Shaping a nanobody against a single-stranded DNA-binding protein

The target was the single-stranded DNA-binding protein of an Acidimicrobiales bacterium.

Target sequence: MNVVVLHGTLSSDAVTRALPSGDRLVQLELTIREAGSPTASVPLAWIGAPARATSWLAGTELVVRGRVQRRFFRVSGTTSSRTEVVVEAAVPARQRARASALVRAASVVLADGSETDALEVR

Starting nanobody, numbered sequentially along the chain: DVQLQESGGGSVQAGGSLTLSCTASGLFVSTLLIGWYRQAPGKERELIATINRRGGTDYKDSVQGRFIITRDNTGDNTKSTVTLQMNRLKPEDTAVYYCNTVDPRTDIETWGQGTRVTVSS

The predicted pose of the binder on its target:
Amino acid sequence: MNVVVLHGTLSSDAVTRALPSGDRLVQLELTIREAGSPTASVPLAWIGAPARATSWLAGTELVVRGRVQRRFFRVSGTTSSRTEVVVEAAVPARQRARASALVRAASVVLADGSETDALEVR
Amino acid sequence: DVQLQESGGGSVQAGGSLTLSCTASGLFVSTLLIGWYRQAPGKERELIATINRRGGTDYKDSVQGRFIITRDNTGDNTKSTVTLQMNRLKPEDTAVYYCNTVDPRTDIETWGQGTRVTVSS
Repeated sequence: MNVVVLHGTLSSDAVTRALPSGDRLVQLELTIREAGSPTASVPLAWIGAPARATSWLAGTELVVRGRVQRRFFRVSGTTSSRTEVVVEAAVPARQRARASALVRAASVVLADGSETDALEVR
Repeated sequence: DVQLQESGGGSVQAGGSLTLSCTASGLFVSTLLIGWYRQAPGKERELIATINRRGGTDYKDSVQGRFIITRDNTGDNTKSTVTLQMNRLKPEDTAVYYCNTVDPRTDIETWGQGTRVTVSS
């Protein structure tokens, strides 16, 4: 099982890219601050993101559910890696009912594998 | 609220060019990301180009180098004209073209009515 729930703030505007399939990719940089810990920067990749994510600006507070992936690749003969979260659902934290539903859906994924409506914007 | 209107569609032979326009109006519309989508008959609507509030662009690989998106904003931020220059058109570019935006304050998504482009061989 690979499930992550994050609460943080965008450090930059959302970056939208058009994939070869015609699907939307939204790339986000999420900053997480917890007392007693160093600030974490988490790159997010949201394939098939809903249109609302394309306009999110730096400073937007998000609650995110997804899964962790680490990709390995070579640069000039040197092996490098990047750890990112593949987004399944994300909402602005001030939309409290939607944020709570997103967190509850993570429990359902654990229990019975129910799919959240990550593709609801179609 | 935001309003979008496309124009500039028409028929052209393969290898030709067309310029599409999306006139966007609304409070602070110049701060919104504007996207161009297209939908060919029997196909799903697909994202082909975007332009953000700072003029940064992105293109689907199949149109990269042929299509150019630009924007021109009024000084009061209430109007934005987004232009899609389409060069070296191919029959597979035949579709209805739509512009789109989302207001991040309300999450309201707006689509234009669409403009048809036909490319004949």

Every structure and every outcome described here came from computation, and none was measured.

The first step was R54T, in the binder's CDR2, and taken on its own it appeared to favor predicted binding. R54 had formed a salt bridge with D13, in a target loop, whereas threonine made no lasting contact. Why giving up a salt bridge helped was unclear, though the binder's R53 also paired with D13, so a second arginine may have been redundant. R54T became the incumbent, the design to beat.

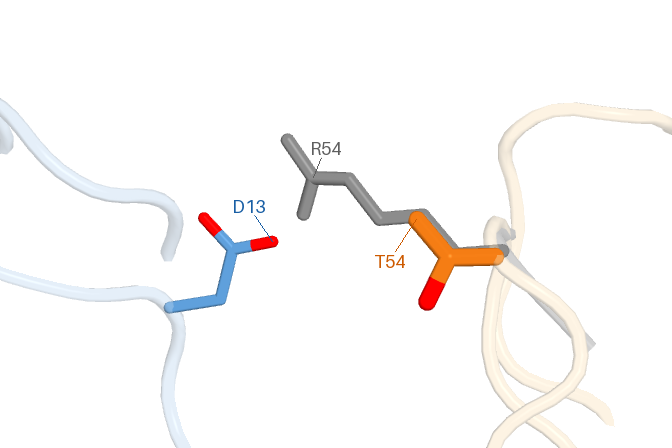
R54T beside target D13, with the old side chain in gray, the new one in orange and target residues in blue. These views use one predicted model apiece and draw its polar contacts as dashes; a bond that most other predictions lack is treated as absent in the text.

Next came L33P, in CDR1, and for this variant we expected much weaker binding than the incumbent's. The leucine had only grazed the target's T16 and T54, yet with proline the complex could not be modelled with confidence. Proline restricts the backbone and removes an amide hydrogen, so it may have disturbed the binder's own shape. We kept leucine.

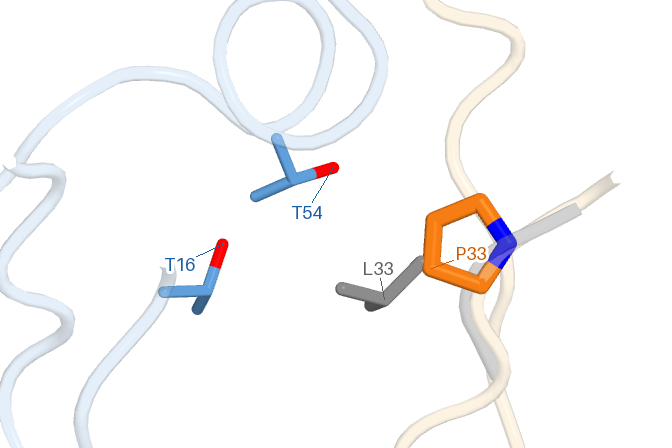
L33P overlaid on the earlier pose, with target T16 and T54.

With T50F, in CDR2, the binder's predicted hold on the target was far weaker. The threonine had just brushed T16, on a target strand, and the variant had no reliable docked position. A phenyl ring probably needed more room than this spot offered, so threonine stayed.

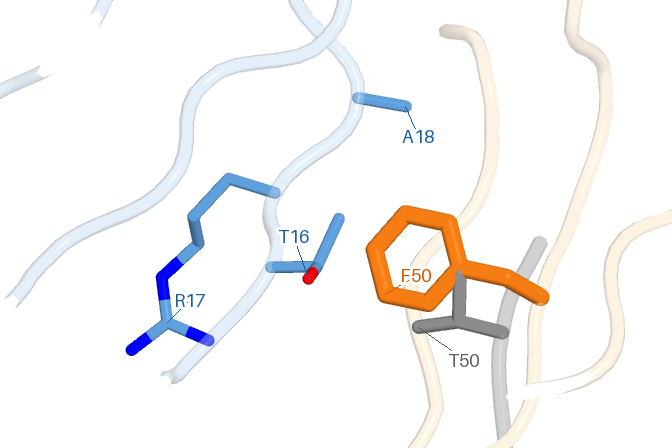
T50F near target T16, R17 and A18.

Another CDR2 change, D58R, greatly weakened modelled binding. The aspartate had packed against the target's R17, formed a salt bridge with it and hydrogen-bonded to the backbone of target A18. Arginine left no convincing complex, plausibly because it set one positive charge against another. We dropped it.

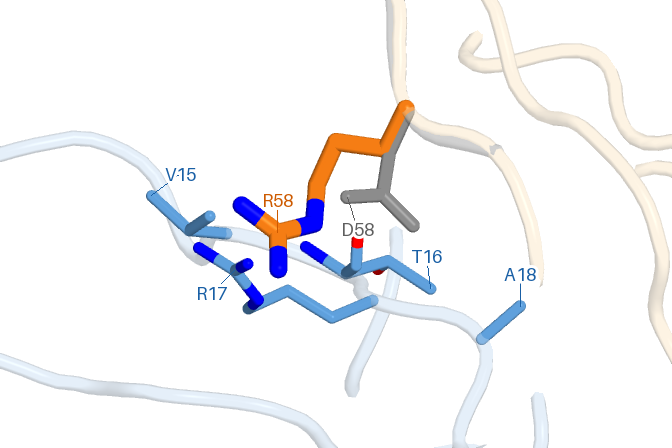
D58R overlaid on the earlier pose, with target V15 through A18.

At the same position, D58Q appeared to disfavor predicted binding, though less severely. Glutamine lay against the target's V15 and R17 and hydrogen-bonded to R17, but the salt bridge and the bond to A18 were gone. In the binder's framework, K60 gained contact with A18, while L47 lost its backbone hydrogen bond to target G22 and its packing on target R24. A longer, neutral side chain seemed only a partial substitute, and aspartate remained.

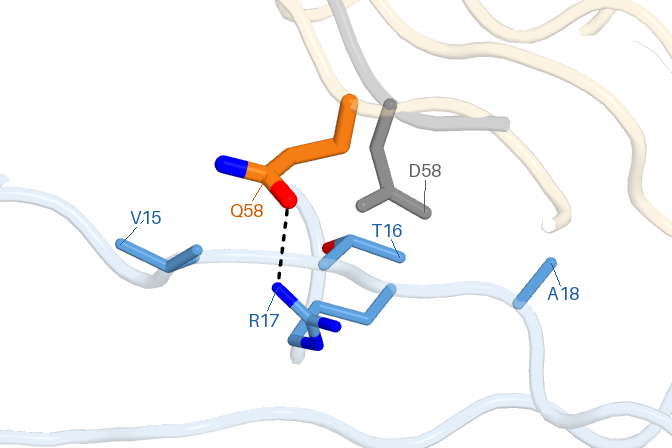
D58Q with target V15, T16, R17 and A18.

We then moved to CDR3 with I108T, for which we expected stronger binding than the incumbent's. Neither isoleucine nor threonine touched the target consistently, so the contacts offered no explanation. A smaller, more polar residue may simply have suited the loop. The incumbent became R54T/I108T.

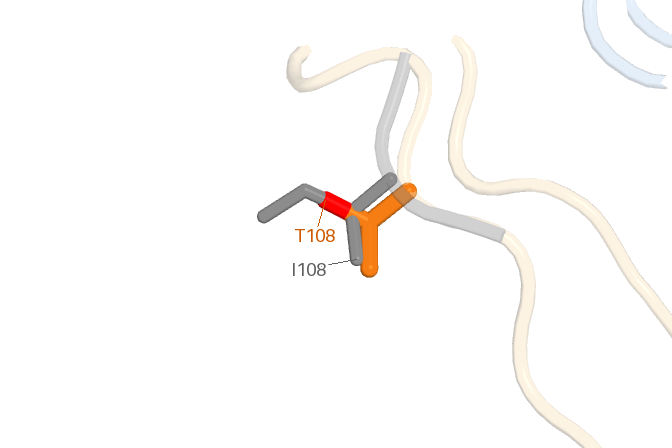
I108T, with no target residue near enough to be drawn.

In the R53V variant, back in CDR2, the computed hold on the target was much weaker. R53 had made a salt bridge with target D13 and rested against target L57. Valine had neither the charge nor the reach, and no dependable pose emerged. With position 54 already a threonine, this change removed the remaining partner for D13, which may explain its cost. We retained R53.

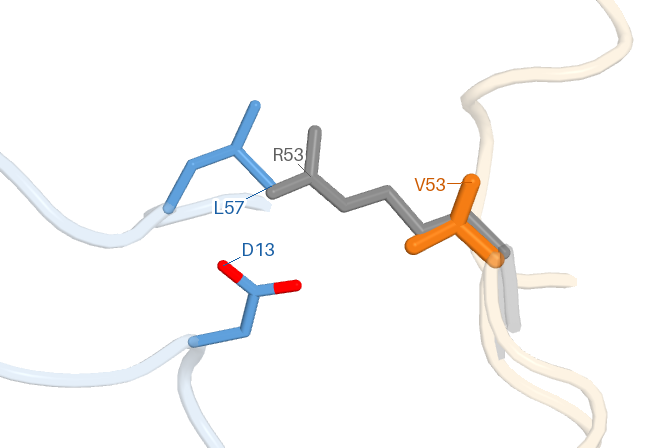
R53V overlaid on the earlier pose, with target D13 and L57.

The CDR3 change E109S sharply weakened predicted binding. Glutamate had packed against A51, in a target helix, and with serine the binder's placement became uncertain. Lost reach or lost charge could have been responsible, although such a modest contact hardly accounted for so large an effect. The incumbent stood.

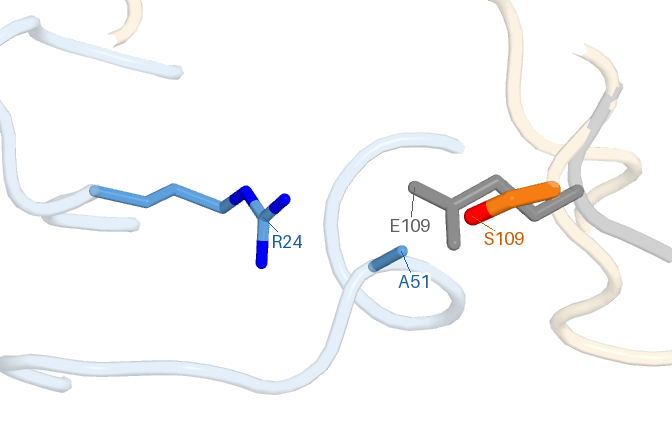
E109S overlaid on the earlier pose, with target R24 and A51.

The next step, T54R, put the binder's original arginine back, and it appeared to disfavor predicted binding. The salt bridge to target D13 returned where threonine had made no stable contact, and still the design fared worse. This echoed the first step, now with I108T present, and showed that an attractive contact need not improve the whole complex. Threonine stayed.

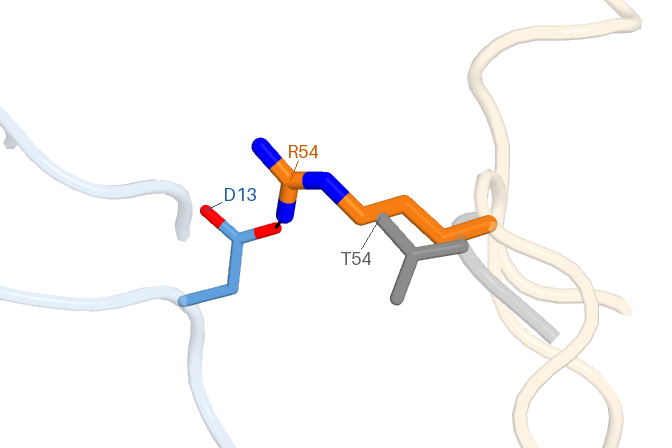
T54R in the binder, beside target D13.

For V102S, in CDR3, we expected binding to be stronger than the incumbent's. Valine had been lying against A51 and S55 of the target helix. Serine kept the A51 contact, hydrogen-bonded to the backbone of target R52 and used its own backbone to bond with S55. Elsewhere, binder L33 gained packing on target T54 and a backbone hydrogen bond to S55, and binder P104 gained a backbone hydrogen bond to target R94. The small polar side chain seemed to let the loops settle against the helix. The incumbent became R54T/V102S/I108T.

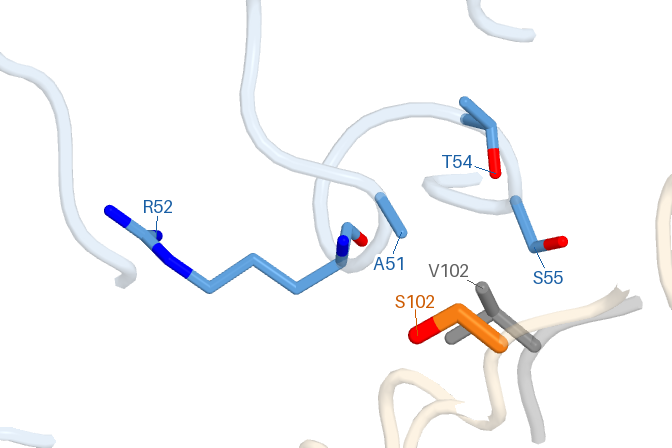
V102S with target A51, R52, T54 and S55.

With D107W, also in CDR3, the binder's modelled hold was far weaker. In the incumbent, the aspartate packed against target R52 and formed a salt bridge with target R98. Tryptophan gave no trustworthy pose, probably because a bulky, neutral ring was a poor replacement for a small acid among arginines. We kept D107.

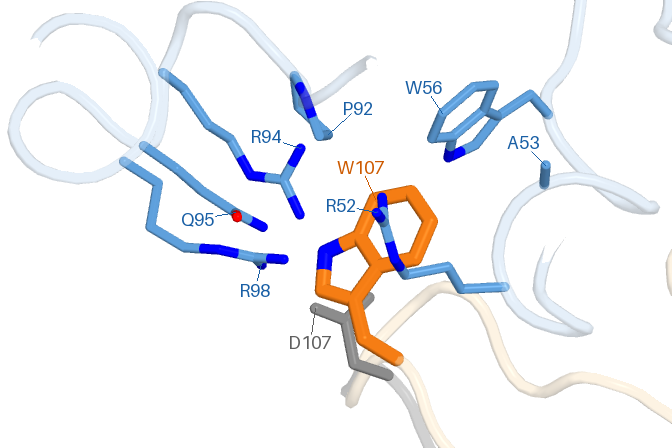
D107W overlaid on the earlier pose, with target residues including R52, Q95 and R98.

Returning to binder position 102, S102F strengthened predicted binding. Phenylalanine packed against the target's A51 and R52. Serine's hydrogen bonds disappeared, as did the contacts that L33 and P104 had gained alongside them. Apparently an aromatic ring lying against the alanine and the arginine's long side chain more than made up for those losses, so this position had both a polar and a nonpolar way to meet the helix. The incumbent became R54T/V102F/I108T, written relative to the start.

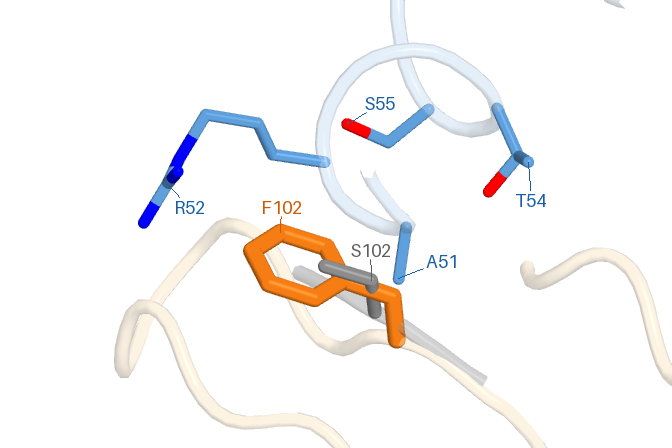
S102F with target A51, R52, T54 and S55.

Taken on its own, E109M in CDR3 appeared to disfavor predicted binding strongly. Glutamate had still been resting on target A51, and methionine produced no well-defined complex. Since methionine is similar in length and packs well, this result, together with E109S, suggested that the acidic group mattered. No salt bridge had been seen to confirm that reading. Glutamate remained.

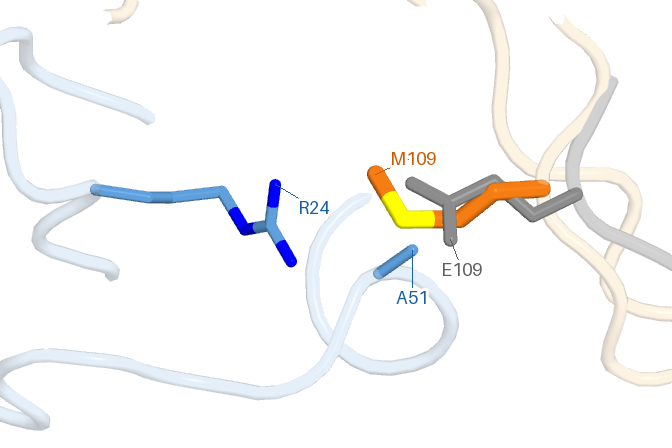
E109M overlaid on the earlier pose, with target R24 and A51.

For F102Y, we expected binding on par with the incumbent's. Tyrosine preserved the packing on target A51 and R52 and also touched S55. The helix seemed to accommodate the added hydroxyl without rewarding it, and we stayed with phenylalanine.

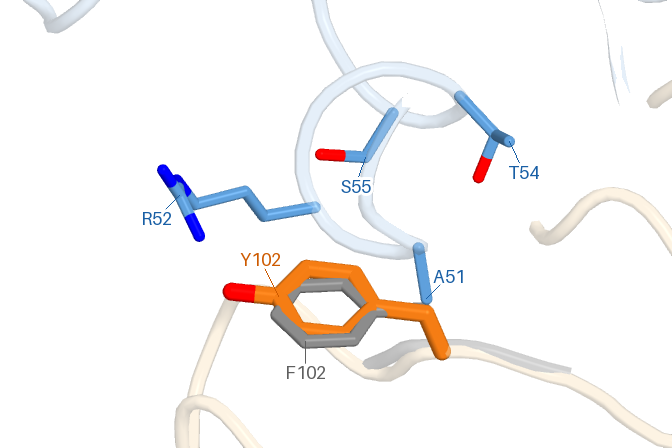
F102Y with target A51, R52, T54 and S55.

In the L33I variant, in CDR1, the predicted hold on the target was much weaker. Leucine had by then been packing against target T16, whereas isoleucine met target T54 instead. The two side chains have the same size, but isoleucine branches closer to the backbone. Along with the proline result, this suggested that shape mattered here beyond simple hydrophobicity. We kept L33.

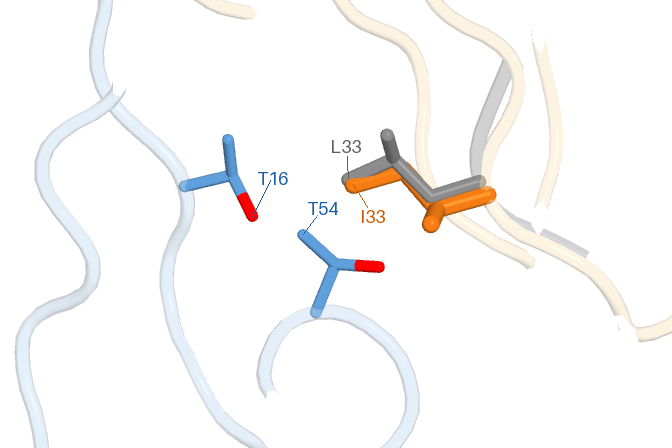
L33I with target T16 and T54.

D58W, in CDR2, greatly weakened computed binding. Aspartate had held target R17 through packing and a salt bridge, and the A18 backbone through a hydrogen bond, while tryptophan left no credible docking. Positive, neutral polar and aromatic replacements had now all done worse, which pointed to a need for a short, negative side chain. The incumbent was unchanged.

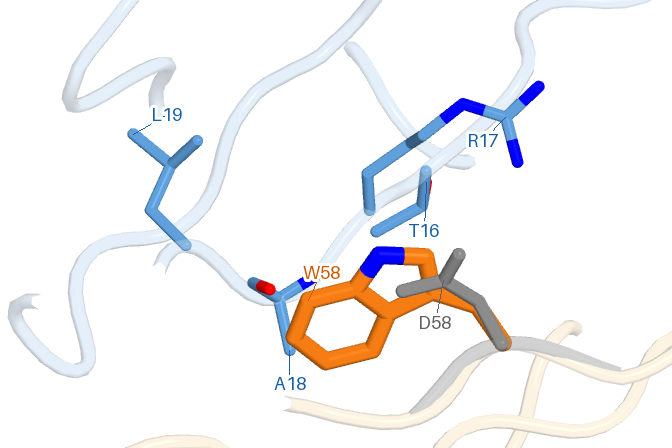
D58W overlaid on the earlier pose, with target T16 through L19.

F102W, in CDR3, appeared to disfavor predicted binding heavily. Where phenylalanine had lain against target A51 and R52, tryptophan found no persistent contact. The binder shifted on the target, and its P104 came away from target S55. Since valine, serine, phenylalanine and tyrosine had all been accommodated, the fused rings were probably too large. Phenylalanine stayed.

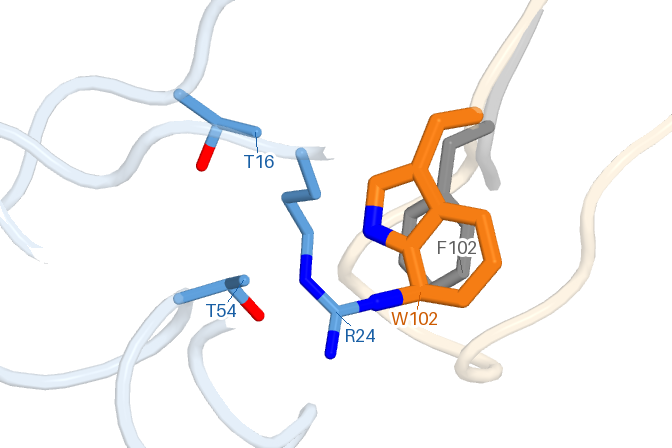
F102W with the old binder overlaid on the new pose, showing target T16, R24 and T54.

For Y59D, in CDR2, we expected far weaker binding than the incumbent's. The tyrosine had made only glancing contact with target A18, yet the variant could not be placed with any certainty. That contact did little to explain the loss. The ring may have supported the binder's own structure next to D58, and we retained it.

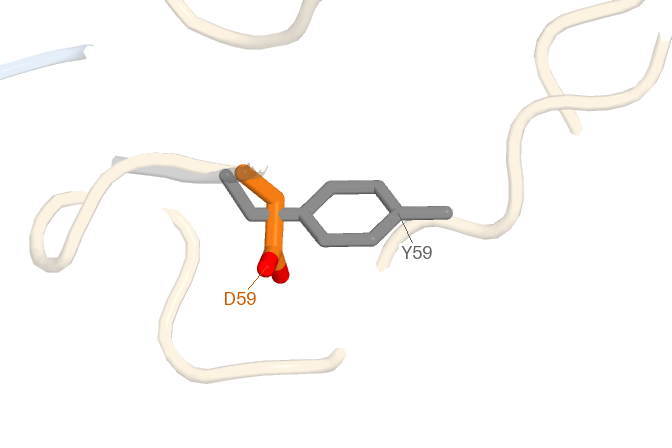
Y59D overlaid on the earlier pose, with no target residue near enough to be drawn.

The best design overall was therefore R54T/V102F/I108T. Its predicted binding was far better than that of the starting nanobody, and its interface was modelled with confidence.

Final sequence: DVQLQESGGGSVQAGGSLTLSCTASGLFVSTLLIGWYRQAPGKERELIATINRTGGTDYKDSVQGRFIITRDNTGDNTKSTVTLQMNRLKPEDTAVYYCNTFDPRTDTETWGQGTRVTVSS

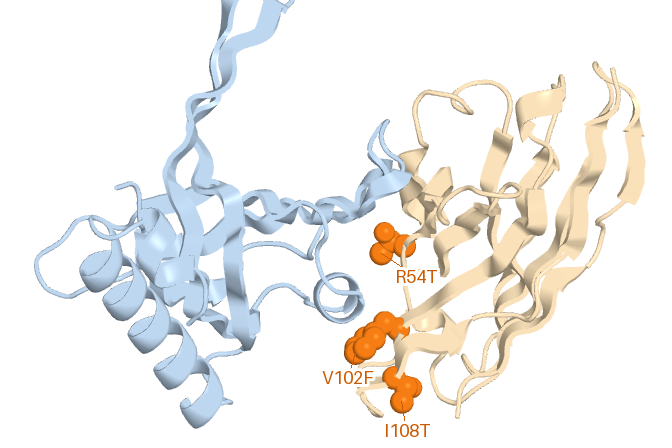
The whole final complex, with the target in pale blue, the binder in pale orange and the side chains that differ from the start as orange spheres.

So what did this target want from a binder? The predictions favored matched charges: a short acid at binder position 58 for target R17, an arginine at 53 for target D13 and L57, and an aspartate at 107, which finally formed a salt bridge with target R52. Against the target helix, they favored phenylalanine or tyrosine at 102, with serine a lesser option, and glutamate at 109 beside A51. Against target T16, they favored leucine at 33.

The binder's framework carried part of the interface too. Y37 hydrogen-bonded to target R24, L47 packed on A18 and R24 and paired backbones with G22, E46 lay against G22, and K60 met P20 and G22. These positions were never varied, nor was P104, which rested on target S55, so their preferences remained untested.

Away from direct contact, the predictions favored threonine at binder positions 54 and 108. They argued against restoring arginine at 54, removing the charges at 53, 58, 107 or 109, and adding bulk such as phenylalanine at 50 or tryptophan at 102. They also warned against treating a light contact as a free position, since L33, T50 and Y59 each tolerated poorly the replacements tried.